# Minibinder substitutions against ribose 5-phosphate isomerase B

Our target is ribose 5-phosphate isomerase B from unclassified Candidatus Peregrinibacteria.

Target sequence: MIYLGSDHAGLELKKLIQKHLQEKGEKEVDLGAFKIEPPTDYPEIAHEVAEKVVENQGSKGILVCGTGIGMCMAANKHAGVRGANCESKGTVEMSRKHNDSNVLCLGGRVLDTKTALEMVDTFLDTKFETEERHVRRVQKIEKPK

Starting binder sequence: VSERSAAEVVRDRITEAQQRYRERRRQNPHGSDAENDAIDREYDREISRLVDAYLRYRQAERQ

Predicted complex (target, then binder):
């Protein structure tokens, strides 16, 4: 299951991502926002998506705002969320391979649609490399001691 | 060489609008909050209209 969230600045890119996922046969749920007005406070949506990702093992989240940075910060307040704010396919791929990222944070005012959809595909199609060093490092992210 | 579908034409328009928006913001890096809000609102309305059109054409293509 893929949980989608955006503020007003990311709404339209999120809608394009949603259509793209539907066309690929991926199961997705859009948690909002649903209108460009009034402007929405991105942390509320980020928290809803983060909660769903934590509650549903194997699920992923995609968050879109103006730059993606604030969404990533808010989502990463949740234990078990590993949000990555990325601007390239290469960094998305590495976040999956090495960091087991489970929330992708995108900038709707920064990214071209083509780039964003390629990043989404990379996020969903790239597997975590379960080598001991990567597993150990992810565990230290989750337990800061 | 295939001619572009109506959905693909609109997708190209979306890309052009995104590029124009970023150029407008880049040309005014120290603009007032009011100026930037106006640029953002104009863009948000344009992109909303284009994305709605794209989704309608895309849906029609898949029926």
């Amino acid at each position: 299951m893929i949980y989608l969230g955006s503020d007003h600045a990311g709404l339209e890119l999120k809608k394009l991502i949603q259509k793209h996922l539907q066309e690929k046969g991926e199961k997705e749920v859009d948690l909002g926002a649903f209108k460009i007005e009034p402007p929405t406070d991105y942390p509320e949506i980020a928290h809803e998506v983060a909660e769903k990702v934590v509650e549903n093992q194997g699920s992923k989240g995609i968050l879109v705002c103006g730059t993606g940075i604030g969404m990533c910060m808010a989502a990463n307040k949740h234990a078990g969320v590993r949000g990555a704010n990325c601007e390239s396919k290469g960094t998305v791929e590495m976040s999956r391979k090495h960091n087991d990222s489970n929330v992708l944070c995108l900038g709707g005012r920064v990214l071209d649609t083509k780039t964003a959809l390629e990043m989404v595909d990379t996020f969903l199609d790239t597997k975590f490399e379960t080598e001991e060093r990567h597993v150990r490092r992810v565990q230290k992210i989750e337990k800061p001691k | 060489v295939s001619e572009r579908s109506a959905a693909e034409v609109v997708r190209d328009r979306i890309t052009e609008a995104q590029q124009r928006y970023r150029e407008r913001r880049r040309q005014n890096p120290h603009g007032s909050d009011a100026e930037n809000d106006a640029i953002d609102r104009e863009y948000d309305r344009e992109i909303s209209r284009l994305v709605d059109a794209y989704l309608r054409y895309r849906q029609a293509e898949r029926q």

All the structures and binding effects we discuss are computed predictions rather than measurements.

## 1. R58Y

We begin with R58Y, which scores about level with the reference, our best design so far and for now the starting binder. On the binder's second helix, R58 rests against target K19 and E23 and forms a salt bridge with E23. Tyrosine keeps both contacts, substituting a hydrogen bond for the bridge. Nearby, binder Y54 gains contact with target K19, while L55 loses target K15 and Q59 loses its hydrogen bond to K19. Positive charge seems optional here, but we keep arginine.

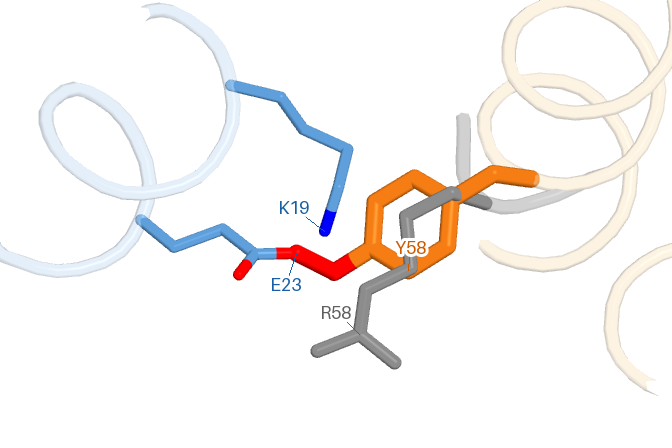
R58Y beside target K19 and E23, with the old side chain gray, the new one orange and target residues blue. Only one of the repeated predictions is pictured each time, with dashes for its possible hydrogen bonds; only those that persist from model to model count as bonds in the text.

## 2. R45K

With R45K, predicted binding is essentially unchanged. The arginine, also on the second helix, only grazes target loop residues I36 and E37, and lysine makes no consistent contact. There is apparently little to lose, and R45 stays.

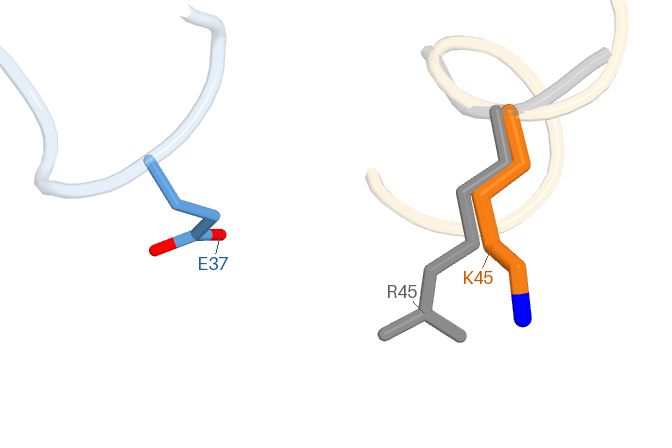
R45K with target E37.

## 3. R62K

R62K ties with the reference too. Near the end of the second helix, either side chain lies against target E23. One long, positive residue seems to serve as well as the other, so the reference stands.

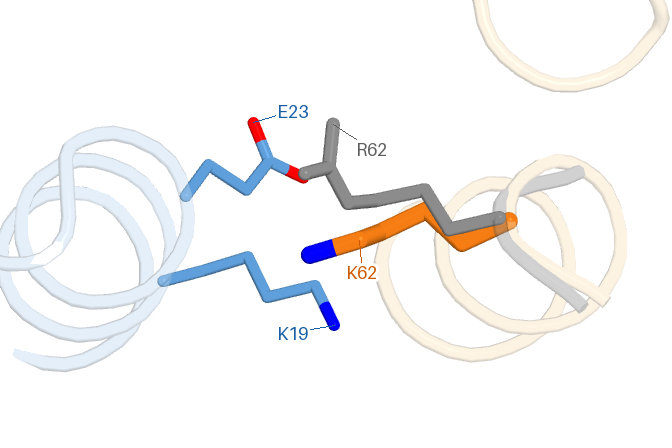
R62K with target K19 and E23.

## 4. I14A + D44E

This pair scores far below the reference. I14, on the binder's first helix, brushes target T113, and D44, on the second, forms a salt bridge with target R109. The variant has no reliable placement on the target, so we cannot read its contacts. Glutamate's extra length might misalign the bridge, or alanine might remove support within the binder. We cannot separate the two.

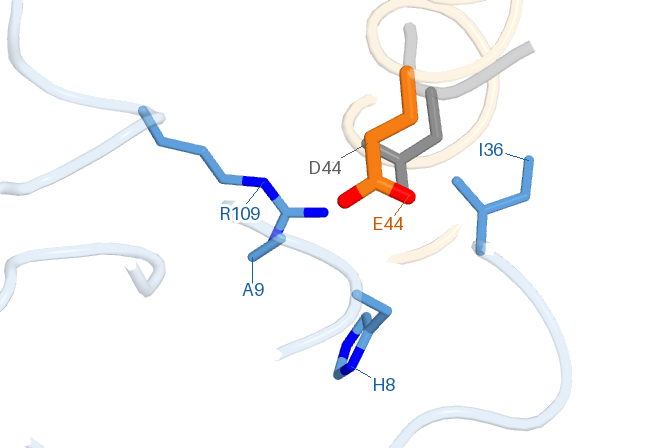
D44E, laid onto the earlier design's pose, with target H8, A9, I36 and R109.

## 5. Q18R + D40E

Predicted binding is weaker with Q18R + D40E. In the reference, Q18 reaches from the first helix to hydrogen-bond with target T113, including its backbone. D40, on the second helix, nestles against target R109 in a salt bridge. Both substitutions lengthen a side chain, which could upset these close polar fits, but the new binding mode is too uncertain to tell.

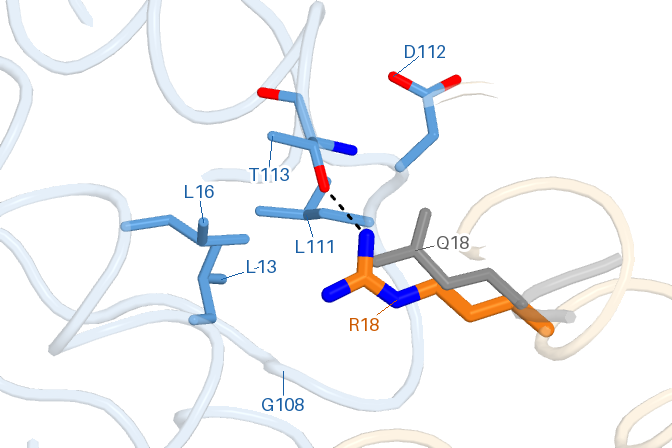
Q18R with target L13, L16, G108, L111, D112 and T113.

## 6. R58G

Back at position 58, R58G is inferior by the score. Glycine gives up the packing against target K19 and E23 and the salt bridge, and binder Q59 loses its hydrogen bond to K19. Recall that tyrosine is tolerated despite also losing that bond. The likely need is a side chain long enough to reach the target helix, though glycine may also loosen the binder's own helix.

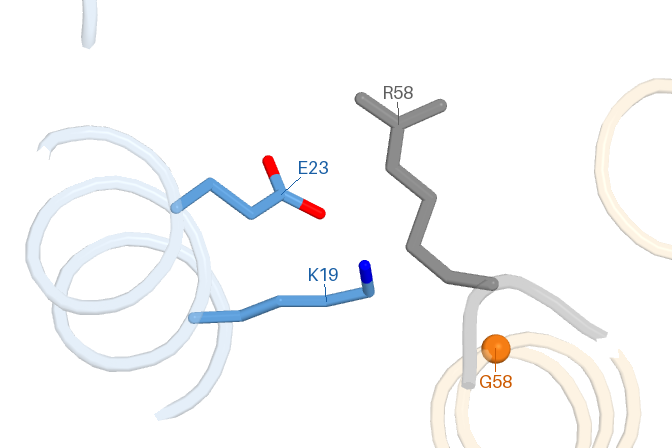
R58G with target K19 and E23.

## 7. L55I

L55I makes no appreciable difference to the score. Leucine, on the second helix, lies against target K15 and K19, while isoleucine retains only K15. Lysines have long hydrocarbon stems, and either hydrophobic residue may cover enough of that surface. We stay with leucine.

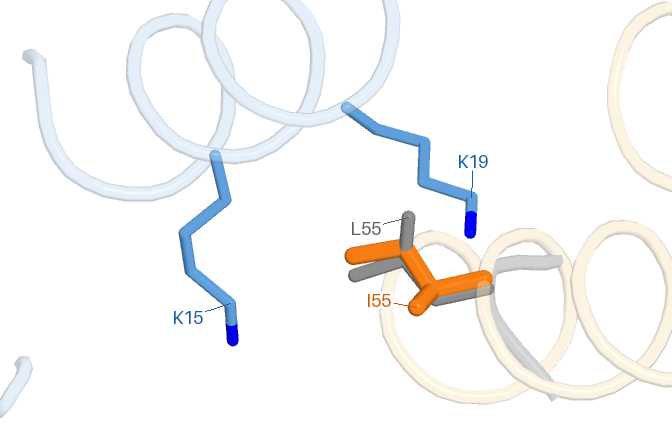
L55I with target K15 and K19.

## 8. Q18D

Q18D alone makes predicted binding much weaker. Where glutamine hydrogen-bonds to target T113, we now have no trustworthy pose to inspect. Aspartate is shorter, lacks the amide hydrogen-bond donor and would bring negative charge near target D112. Any of these could contribute, but this time we can assign the loss to position 18.

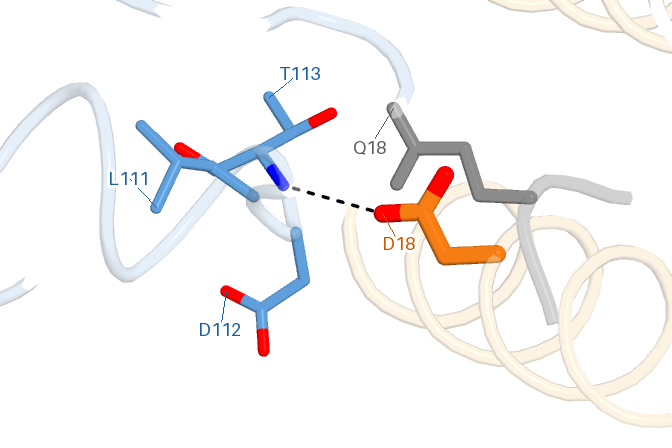
Q18D with target L111, D112 and T113.

## 9. D52W

The score hardly moves with D52W. On the second helix, D52 forms a salt bridge with target K15 but also sits near the like charge of target E12. Tryptophan engages neither consistently. Perhaps we have removed an attraction and a repulsion that roughly cancel. D52 remains.

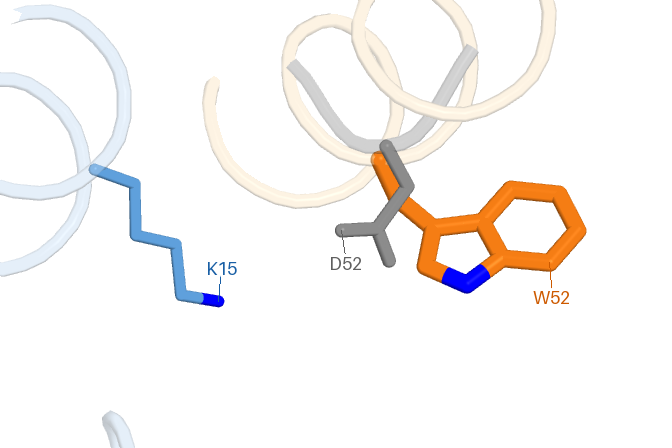
D52W with target K15.

## 10. R45V + L55A

Together, R45V + L55A score below the reference, and the binder's placement becomes uncertain. R45 has only a glancing contact with target I36 and E37, whereas L55 covers target K15 and K19. Shrinking that leucine is a plausible cause, but valine is also less favorable in a helix, and neither substitution is tested alone.

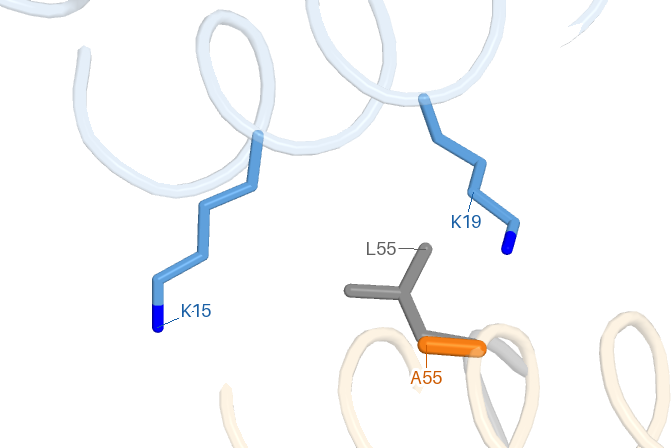
L55A with target K15 and K19.

## 11. I47L

I47L scores above the reference. Both residues pack from the second helix against target E12, so the contacts do not explain the gain. Leucine branches farther from the backbone and generally suits helices better, which may help it settle here. This design becomes our reference.

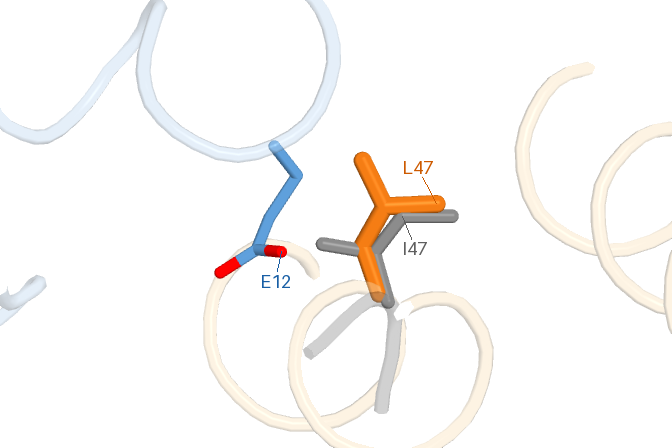
I47L with target E12.

## 12. Q19R

Q19R leaves predicted binding about where it is. The binder's Q19, on the first helix, has no lasting target contact, and arginine adds a salt bridge to target D112. Why no gain? Possibly the cost of restraining and partly dehydrating a flexible side chain offsets the attraction. We do not carry it forward.

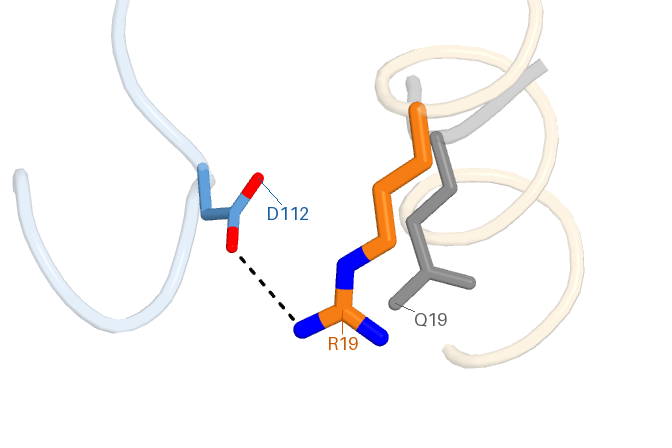
Binder substitution Q19R with target D112.

## 13. R22G

R22G falls below the reference. In the current model, this first-helix arginine only skims the target loop from R109 to D112, and glycine loses even that. Those light contacts may matter collectively, or glycine may destabilize the helix that also carries Q18.

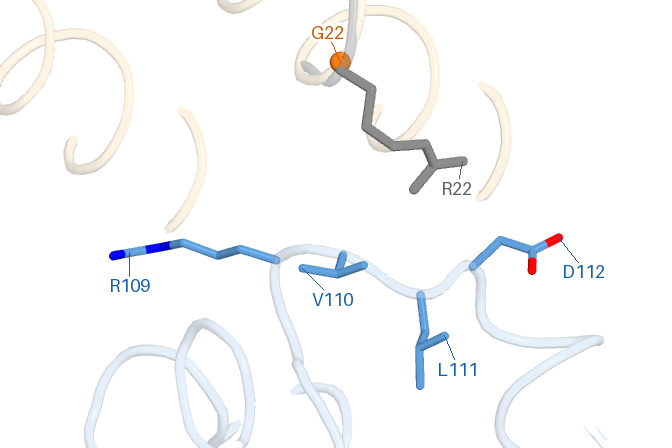
R22G with target R109, V110, L111 and D112.

## 14. Q18N + Y43F + L47E

This triple substitution is far inferior by the score, with no dependable pose. In the reference, Q18 rests on target D112 and hydrogen-bonds to T113, second-helix Y43 grazes target G108 and R109, and L47 meets target E12. Asparagine may be too short for those bonds, phenylalanine removes a hydroxyl, and glutamate would face another negative charge. We cannot apportion the loss.

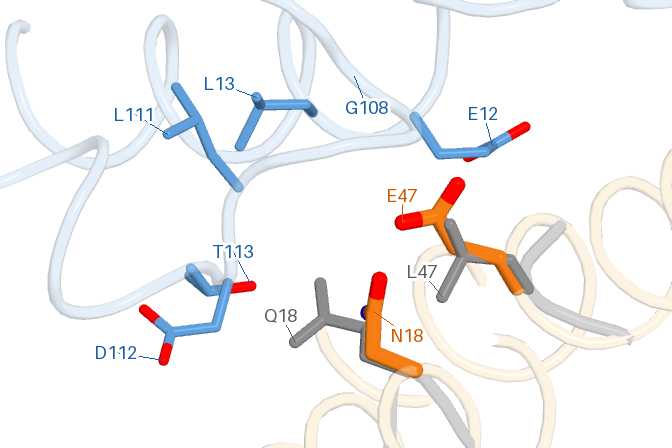
Q18N and L47E, laid onto the earlier design's pose, with target E12, L13, G108, L111, D112 and T113.

## 15. D44T + L55N

For D44T + L55N, predicted binding is much weaker. Threonine removes the charge that pairs with target R109, and asparagine puts a small polar group where leucine covers target K15 and K19. Either could be costly, though the model cannot place this variant with confidence.

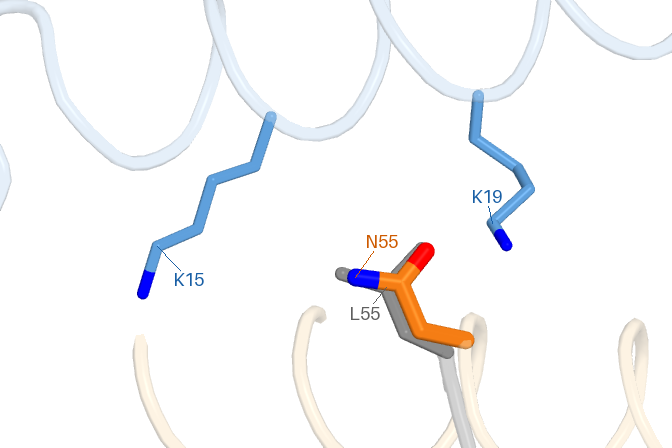
L55N with target K15 and K19.

## 16. Q59D + R62L

Q59D + R62L is superior by the score. Near the end of the second helix, glutamine's hydrogen bond to target K19 becomes a salt bridge from aspartate. Leucine, like arginine before it, lies against target E23. The new charge pair is an appealing explanation, but leucine could contribute too, and we adopt both as the reference.

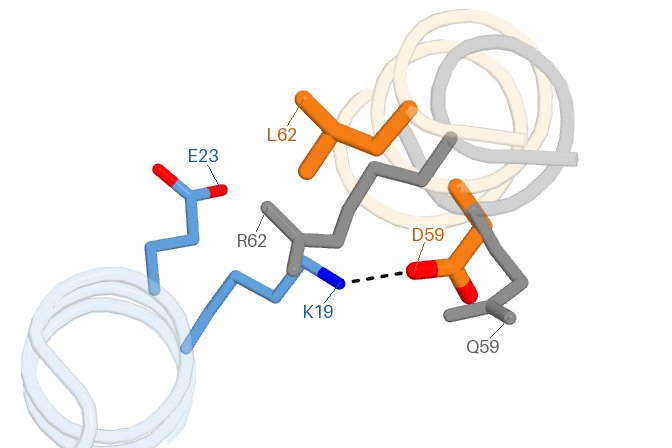
Q59D and R62L with target K19 and E23.

## 17. R11M + G31A + N36L

Predicted binding is stronger with R11M + G31A + N36L. On the first helix, R11 has no persistent target contact, whereas methionine packs against target T113. Position 31, in the binder's loop, and position 36, on its second helix, make no stable target contact before or after. Methionine may extend the interface while the others steady the fold. The credit belongs to the set, which becomes our reference.

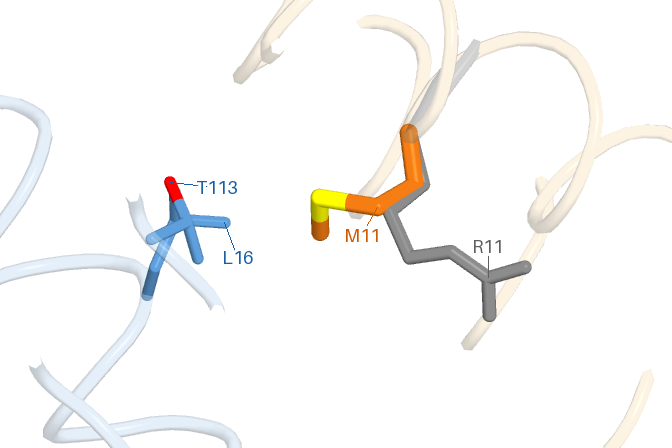
R11M with target L16 and T113.

## 18. R22L + R45K + L47F

This combination scores far below the reference. By now, R22 packs against target V110 and forms a salt bridge with D112, while R45 forms one with target E37. Both bridges disappear, with L22 only brushing target R109 and V110. Phenylalanine keeps target E12 and adds L16, but binder L55 loses target K15. The lost bridges or the bulky ring could be responsible. Notice that R45K, neutral earlier, now has a bridge to lose.

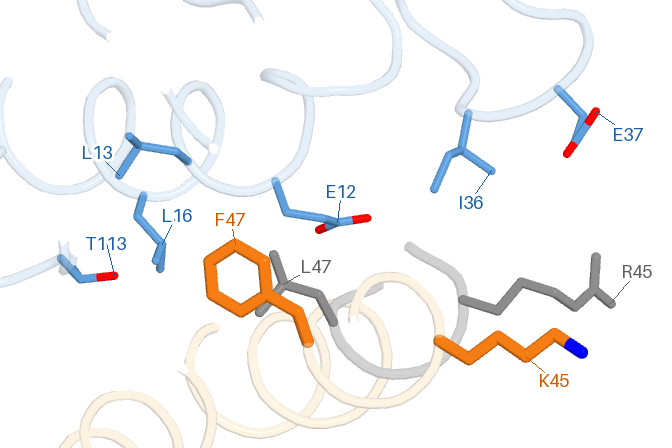
L47F and R45K with target E12, L13, L16, I36, E37 and T113.

## 19. Y43F + S48A + D59E

Y43F + S48A + D59E scores on a par with the reference. Position 43 stays marginal, grazing target R109 instead of G108. On the same helix, alanine keeps serine's packing against target E12 without its hydrogen bond, and E59 preserves the salt bridge to target K19. Binder D52 loses its contacts with target E12 and K15, and L55 loses K15. These interactions appear dispensable in this combination, and the reference stands.

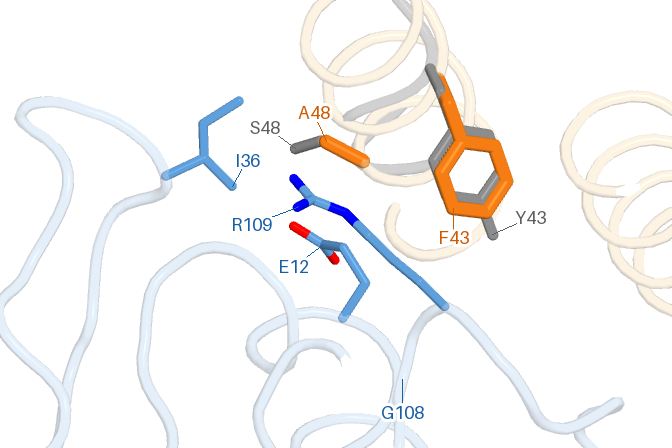
S48A and Y43F with target E12, I36, G108 and R109.

## What this target wants from a binder

Our best is design 17, carrying R11M + G31A + N36L + I47L + Q59D + R62L. It scores far above the starting binder, and its interface is predicted with confidence.

Final binder sequence: VSERSAAEVVMDRITEAQQRYRERRRQNPHASDAELDAIDREYDRELSRLVDAYLRYRDAELQ

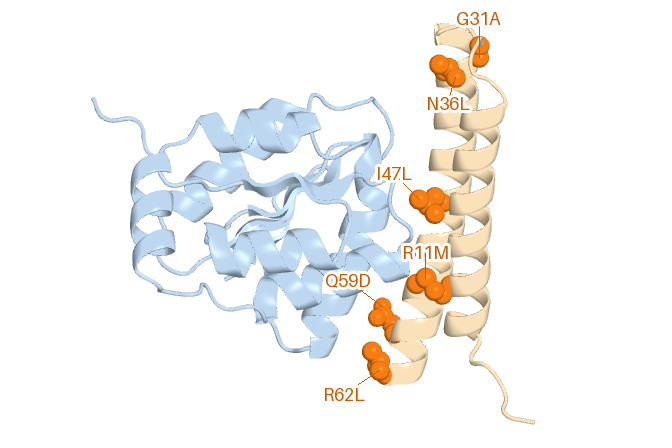
The whole final complex, with the target pale blue, the binder pale orange and side chains that differ from the start as orange spheres.

The predictions favor a binder that engages two patches. At the target's R109–T113 stretch, keep binder Q18 for its hydrogen bonds to T113, with M11 packing alongside and R22 reaching V110 and D112. Binder Y21, D40 and D44 meet target R109, and every design that alters either aspartate scores lower, although always with other substitutions present. Nearby, binder R45 pairs with target E37.

Along the target helix from E12 to E23, the predictions favor leucine at binder position 47 and a sizeable hydrophobic residue at 55, with V51 and Y54 covering target L16, though those two are untested. Position 58 suits a long side chain that can reach target E23, either arginine or tyrosine. An acidic residue at 59, facing target K19, is favored together with L62. Positions 48 and 52 appear more forgiving.

The clearest substitutions to avoid are aspartate at binder position 18 and glycine at 22 or 58. Small or polar residues at 55, and glutamate or phenylalanine at 47, are suspect only from combinations. And an extra salt bridge does not, by itself, guarantee stronger predicted binding.